Designing a minibinder against a CBM2 domain

The surface covered by the binder is mostly a face of beta strands, edged by loops and studded with aromatic side chains. It belongs to a CBM2 domain-containing protein from Micromonosporaceae, and the binder is a three-helix protein of 66 residues.

Target sequence: MSGTASAAPDAATSDPGGVTCEYIVFGAWSGGFSADLKIVNNGPTINGWTVRWTAPVPTSNVVGWSARMTQQGSQIVAVNMVWNGVVRTGETRAFGWSATAPSADVPTDITINGTPC

Starting binder: QSMSPEAAYRYYRRKLSGLSEEDLLRVVADKARVVAERAKSGDSENYRRQLAMLEAVLRYYDEARQ

The two are predicted to dock like this:
């Protein structure tokens, strides 16, 4: 009868989450940039993802690949394609985009399905 | 501030590592669509950069098939 007081599983669950997002700028030029976002899932299986962030500088002409990307004001939204929406524990997915912007600043408020990453 | 073609390829090689051949083909198709959209937009600098990225993905795809 051991299962109540001897379990202490929550130290591992107090990490910033089972999912991380790596925002990578790999090209910048006058008036635009290209970047990728890498989703690394060490938590429960993700079944469909929506990634959101606030563009830190005026940004337009966002065109994505491996995600359906839309923008409303400064809010950028990226939704999975039909073929990359399931991310099992230990798996990685990535998508990318290019945009018109004065600089390629990294946002600080990225979420996946509402969870900071 | 431009990343060289070789640096872009090395970055993409790392990013695409572990994808199945089927998933790589989907990435290729999606990048080709983006290149076409940028070609139509008249933003020639963006177009050139997207084309270079497609070439890097294709190079990786060819190597992964060997």
């Amino acid at each position: 009868m051991s299962g109540t007081a001897s379990a202490a599983p929550d130290a591992a669950t107090s990490d910033p989450g089972g999912v991380t997002c790596e925002y990578i700028v790999f090209g910048a030029w006058s008036g635009g940039f290209s970047a990728d976002l890498k989703i690394v899932n060490n938590g429960p299986t993700i079944n469909g993802w929506t990634v959101r962030w606030t563009a830190p500088v005026p940004t337009s002409n966002v065109v994505g690949w491996s995600a359906r990307m839309t923008q409303q004001g400064s809010q950028i939204v990226a939704v999975n394609m039909v073929w990359n929406g399931v991310v099992r524990t230990g798996e990685t997915r990535a998508f990318g985009w290019s945009a018109t912007a004065p600089s390629a600043d990294v946002p600080t408020d990225i979420t996946i399905n509402g969870t900071p990453c | 501030q431009s990343m060289s073609p070789e640096a872009a390829y090395r970055y993409y090689r790392r990013k695409l590592s572990g994808l199945s051949e089927e998933d790589l083909l989907r990435v290729v198709a999606d990048k080709a669509r983006v290149v076409a959209e940028r070609a139509k937009s008249g933003d020639s600098e963006n177009y050139r950069r997207q084309l270079a990225m497609l070439e890097a993905v294709l190079r990786y795809y060819d190597e992964a098939r060997q």

All structures and outcomes here are computed, not measured, with each mutation's effect on binding judged by how a model scores the interface. Each candidate is made from the best design so far, called the parent, and compared with it. Residues belong to the binder unless marked as the target's.

1. What does R49->A + Q50->E do in the third helix? The candidate is far inferior by the score, and the model cannot place it reliably. In the parent, R49 lies against target W29, while Q50 rests on target W65 and hydrogen-bonds to target S34. Alanine shortens the first contact, and glutamate puts a charge where a neutral amide sat. Either could be costly, and the starting design remains the parent.

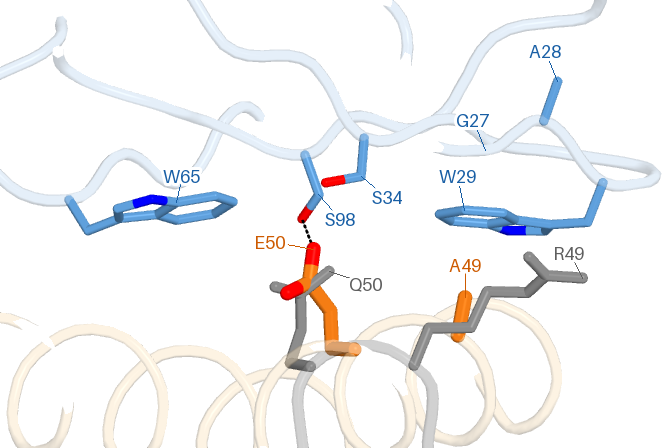
R49->A and Q50->E near target W29, S34 and W65, with old side chains gray, new ones orange and target residues blue. Each close-up shows one of several predicted models, with close polar atoms joined by dashes; the text goes by what most predictions agree on, which may be fewer bonds.

2. How does E37->N + R38->H fare in the second helix? By the score it is far inferior, with no dependable pose. E37 only grazes target V63, but R38 packs against it and hydrogen-bonds to the backbone of target N61 and to both backbone and side chain of target S98. Histidine lacks arginine's reach and array of donors, making it the likelier cause, though it is not tested alone.

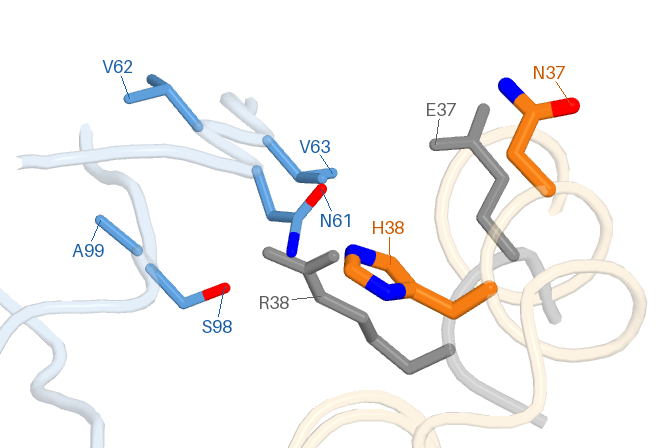
E37->N and R38->H beside target N61, V63 and S98.

3. What follows from Q1->E + K31->R? The score is about level, so the parent stays. Q1 has no lasting contact, and E1 merely brushes target V25. K31 and R31 both lie on target W65, presumably because either long side chain can cover an indole ring.

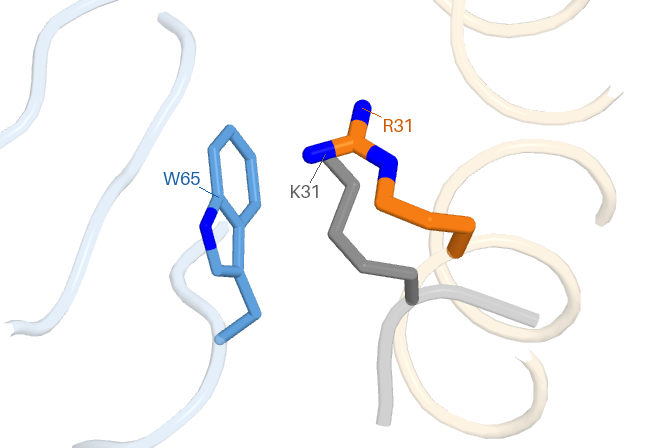
K31->R beside target W65.

4. Where does E45->K + R49->V leave the design? Candidate and parent are roughly tied, and neither mutation is kept. Both positions still pack on target W29, V49 also reaches target F26, and Y12 gains a hydrogen bond to target D36. The tolerated charge reversal at 45 suggests that its contact depends on the carbon stem more than on the charged tip.

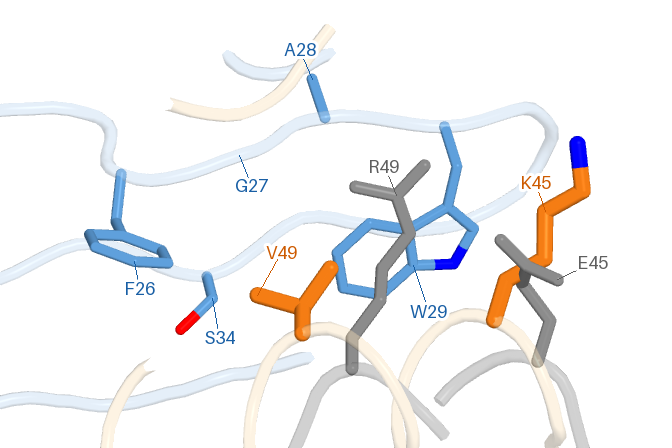
E45->K and R49->V with target F26 and W29.

5. What is the effect of K31->M + E37->D? The score hardly moves, and the parent is retained. Methionine covers target W65 as lysine did, so a positive charge seems unnecessary there. D37, like E37, scarcely meets target V63. Elsewhere, Q50 loses its hydrogen bond to target S34 without an evident net cost.

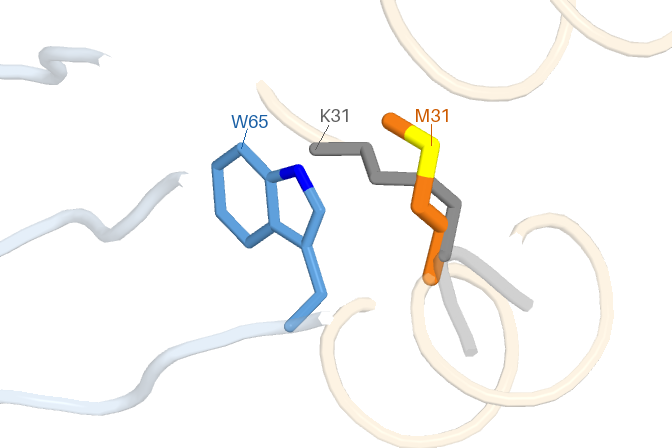
K31->M against target W65.

6. How does R26->K + D30->G compare? It proves far inferior by the score and has no trustworthy placement. The parent's R26 lies on target W83, while D30 packs on target W65 and hydrogen-bonds to the backbone of target S66. Lysine lacks arginine's flat guanidinium group, and glycine both removes a side chain and tends to loosen a helix. Their shares of the loss cannot be separated.

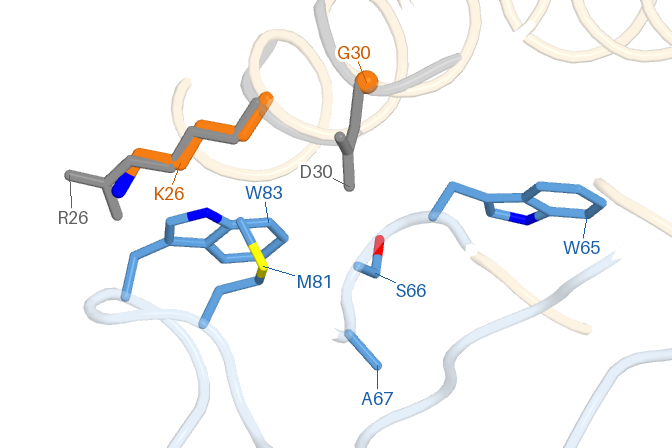
R26->K and D30->G laid onto the parent's pose, near target W65, S66 and W83.

7. What happens with Y12->N alone, in the first helix? This candidate is superior by the score and becomes the parent. Tyrosine packs on target F26, whereas the smaller asparagine hardly reaches it. The contacts do not explain the gain, but the aromatic contact appears dispensable in this setting.

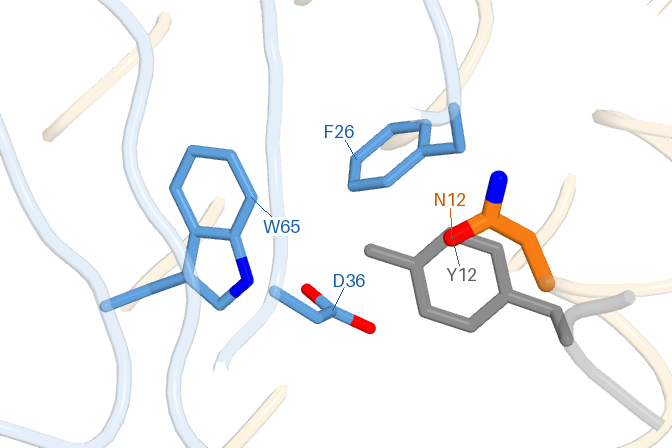
Y12->N with target F26, D36 and W65.

8. What comes of K31->M + R49->M? The score is essentially unchanged, and the parent stands. M31 again lies on target W65. M49 keeps arginine's contact with target W29 and adds target F26, as valine did. Both positions seem to accept nonpolar packing without profiting from it.

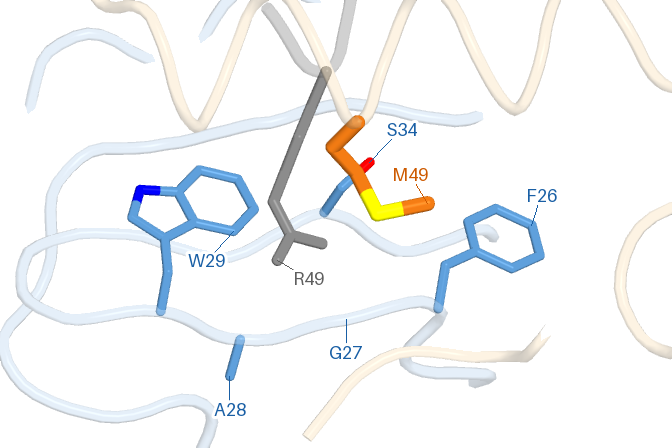
R49->M beside target F26 and W29.

9. How does K15->R + R33->Y + V34->F turn out? The score rates it far inferior to the parent. K15's salt bridge to target D36 disappears as R15 lies against target A94 instead, and Y33 loses R33's hydrogen bond to the backbone of target G64. F34 adds target G64 to valine's contacts with target V63 and W65. Although D30, R49 and Q50 pick up contacts, R38 loses its hydrogen bonds to target N61 and S98. The larger rings may disturb this polar network, but no single mutation can be blamed.

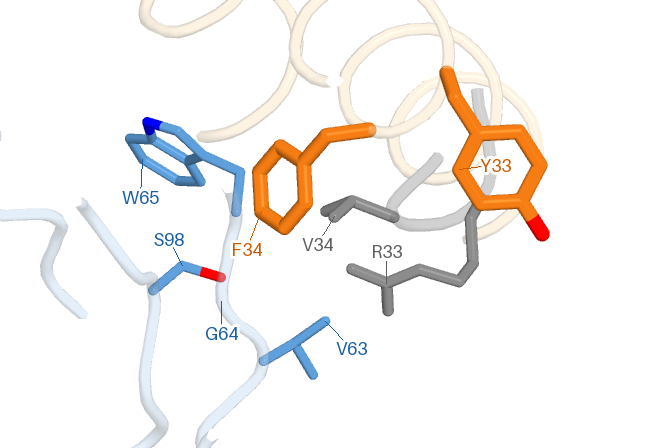
R33->Y and V34->F near target V63, G64, W65 and S98.

10. What does E45->F do on its own? The result is far inferior by the score, and no reliable complex is predicted. Glutamate packs on target W29, as lysine did in candidate 4. A rigid, bulky ring perhaps cannot fit where those flexible polar chains can, even beside an aromatic partner.

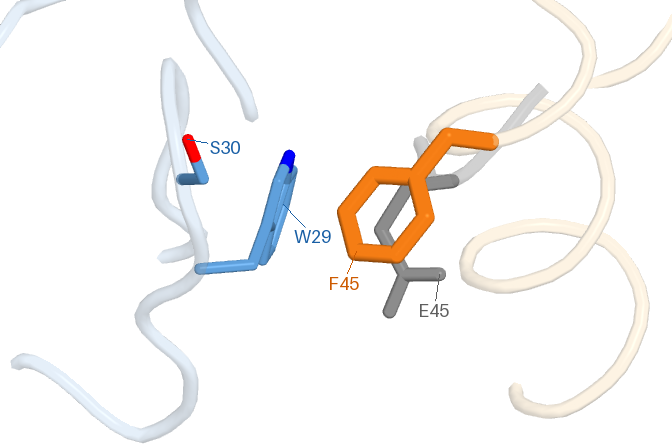
E45->F laid onto the parent's pose, by target W29 and S30.

11. Where does S2->V + R26->V stand? It is far inferior by the score, with its placement uncertain. S2 only skims target F26, so the more obvious change is at R26, which rests on target W83. Valine is short and favors helices less than arginine does, which may matter for both contact and fold.

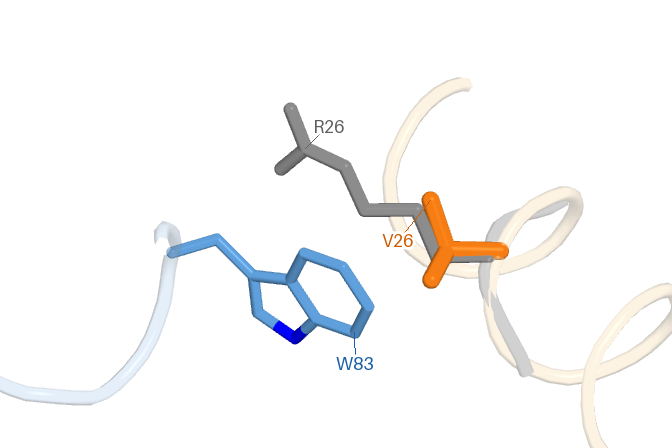
R26->V laid onto the parent's pose, next to target W83.

12. What about Q1->Y + S2->L + R26->I? This candidate is also far inferior by the score and lacks a credible pose. In the parent, Q1 and S2 make only glancing contact with target A28 and F26. Isoleucine is larger than valine but cannot offer target W83 arginine's flat, charged face. Position 26 is the common suspect, although the new bulk at the N-terminus could contribute.

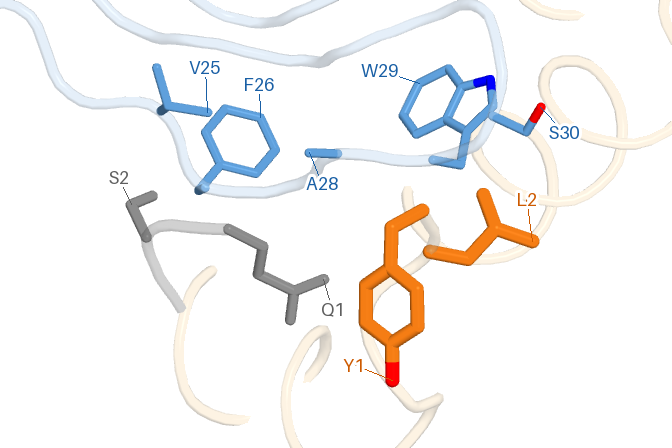
Q1->Y and S2->L laid onto the parent's pose, near target V25, F26 and A28.

13. What is the outcome of E37->V + M53->Q? The candidate is far superior by the score, and both mutations pass into the new parent. V37 packs on target V63, which glutamate only grazed, pairing two nonpolar side chains. Q53 keeps methionine's contact with target F26 but gives up target W65, and its amide offers hydrogen bonding that methionine largely lacks. Either change, or both, could account for the gain.

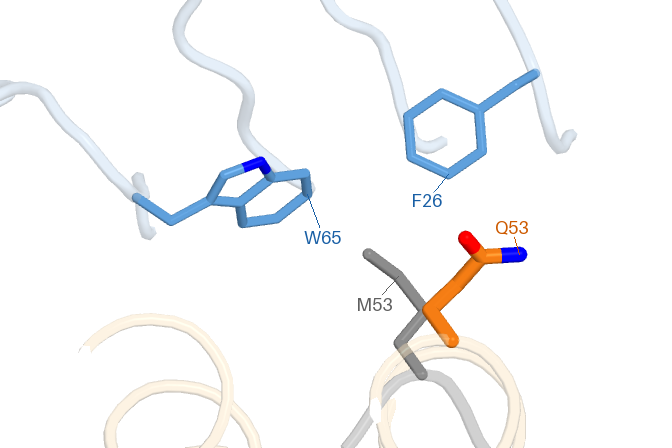
M53->Q with target F26 and W65.

14. How does N46->H + R49->A perform? By the score it is inferior, so the parent holds. N46 packs on target W29 and hydrogen-bonds to target S98. H46 packs on target W29, S98 and A99, trading that bond for ones to target T100 and the backbone of target A99. R38 and Q50 also gain contacts, so the added contacts do not explain the decline. A49 still touches target W29 but may cover it less well than arginine, valine or methionine.

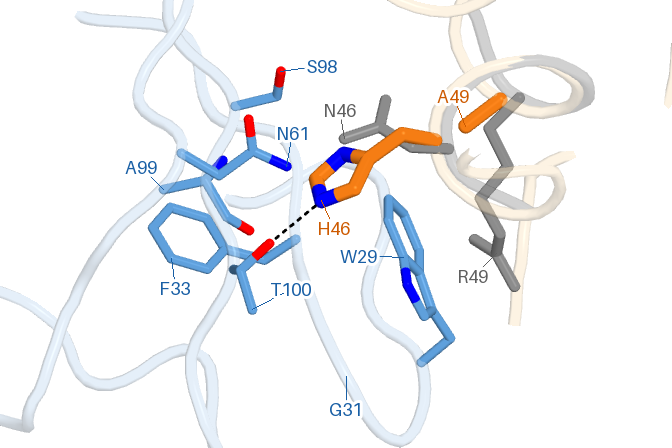
N46->H and R49->A among target W29, S98, A99 and T100.

15. What results from R26->K + R33->Q? The pair is far inferior by the score. K26 still packs on target W83, but Q33 has no stable contact and loses the hydrogen bond to the backbone of target G64. Glutamine may be too short to make it. Lysine could also be a poorer partner for the tryptophan despite touching it, so both substitutions remain suspect.

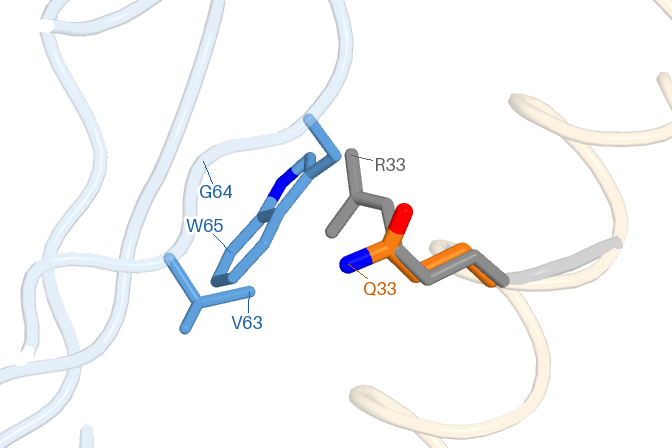
R33->Q near target V63, G64 and W65, with the old binder laid onto the new pose.

16. How does S2->N + N12->Y + K15->A measure up? It is superior by the score and takes over as parent. Where S2 had no persistent contact, N2 packs on target G27 and hydrogen-bonds to the backbone of target A28. M3 gains a backbone-to-backbone hydrogen bond with target F26, and the restored Y12 packs on that same residue. A15 gives up the salt bridge to target D36, lightly touching target K38, T92 and A94. L19 now meets target R93, while R14 comes close to the like-charged target K38. Securing the N-terminus along the strand plausibly outweighs the drawbacks, though no mutation is isolated.

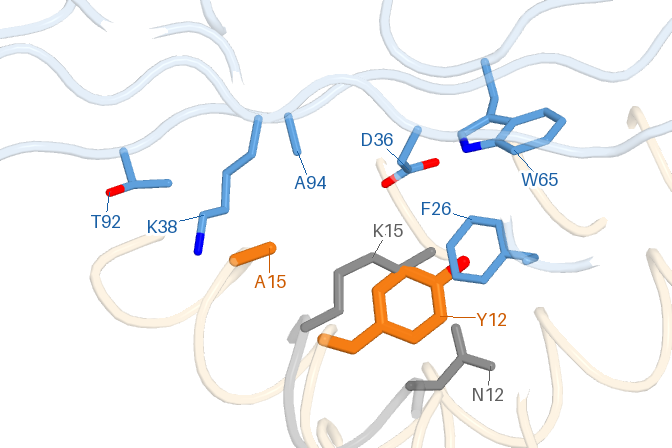
N12->Y and K15->A with target F26, D36, K38, T92 and A94.

17. What does N46->H + D62->E bring? The score is about even, and the parent is kept. H46 preserves asparagine's contact with target W29 and bond to target S98, adding packing on target S98 and A99 and a bond to target T100. D43 gains a hydrogen bond to target N61, while position 62 stays out of the interface. Histidine's tolerance here points to R49->A in candidate 14, though the parents differ.

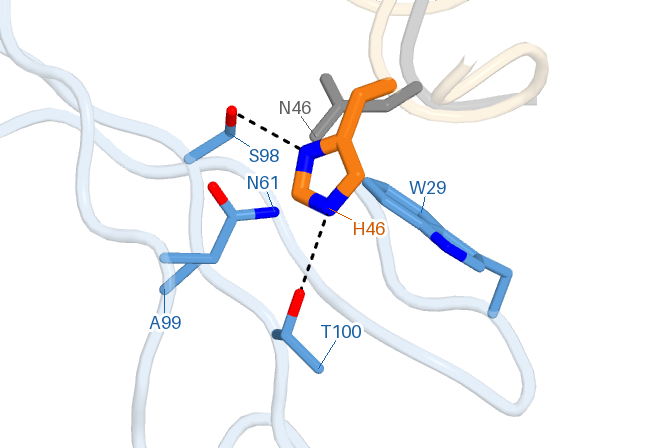
N46->H beside target W29, S98 and T100.

18. What does Y12->W change? The candidate is inferior by the score and is not adopted. Tryptophan packs on target F26 as tyrosine does, but the binder shifts. S17 gains hydrogen bonds to target K38 and L19 meets target T92, while N2 loses its bond to target A28 and M3 loses both its bond and its packing with target F26. The larger ring probably displaces the N-terminal segment.

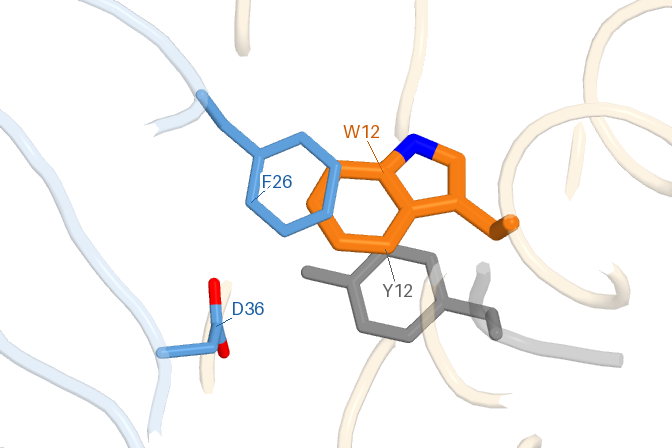
Y12->W next to target F26 and D36.

The best design overall is candidate 16, which is far superior to the start by the score and has a confidently predicted interface. It carries S2->N + K15->A + E37->V + M53->Q, with position 12 back at tyrosine. In its model, Q53 hydrogen-bonds to target S34, while V37's packing on target V63 is no longer a steady contact.

Final binder: QNMSPEAAYRYYRRALSGLSEEDLLRVVADKARVVAVRAKSGDSENYRRQLAQLEAVLRYYDEARQ

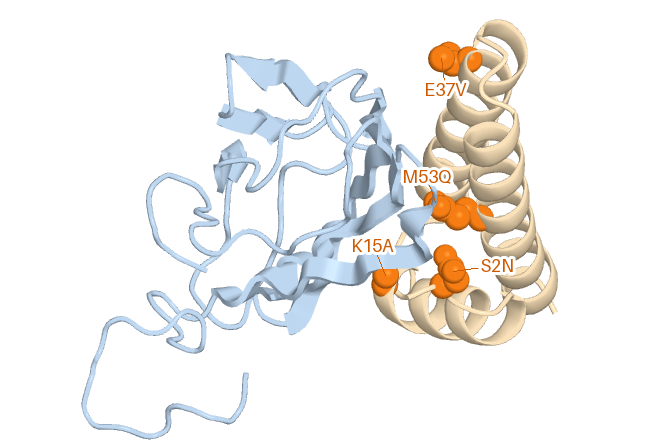
The final complex, with the target pale blue, the binder pale orange and the side chains that differ from the start as orange spheres.

The predictions favor a binder that covers the target's aromatic residues and hydrogen-bonds to the backbone around them. In the second helix, that means R26 on target W83, D30 and V34 on target W65, and arginines at 33 and 38 reaching target G64, N61 and S98. Every candidate replacing one of these five falls far behind, though always with other mutations present. Position 31 accepts lysine, arginine or methionine, and valine at 37 is favored together with glutamine at 53.

Around target W29, the predictions favor a flexible polar chain at 45, asparagine or histidine at 46, and more than alanine at 49, with neutral Q50 nearby at target S34. Along the target strand from I24 to A28, the best design uses N2 and M3 for hydrogen bonds to the backbone, and Y11 and Y12 for packing on target F26. Asparagine at 12 also does well in an earlier setting, and the salt bridge from position 15 appears expendable. The clearest things to avoid are phenylalanine at 45 and tryptophan at 12, each of which worsens predicted binding on its own.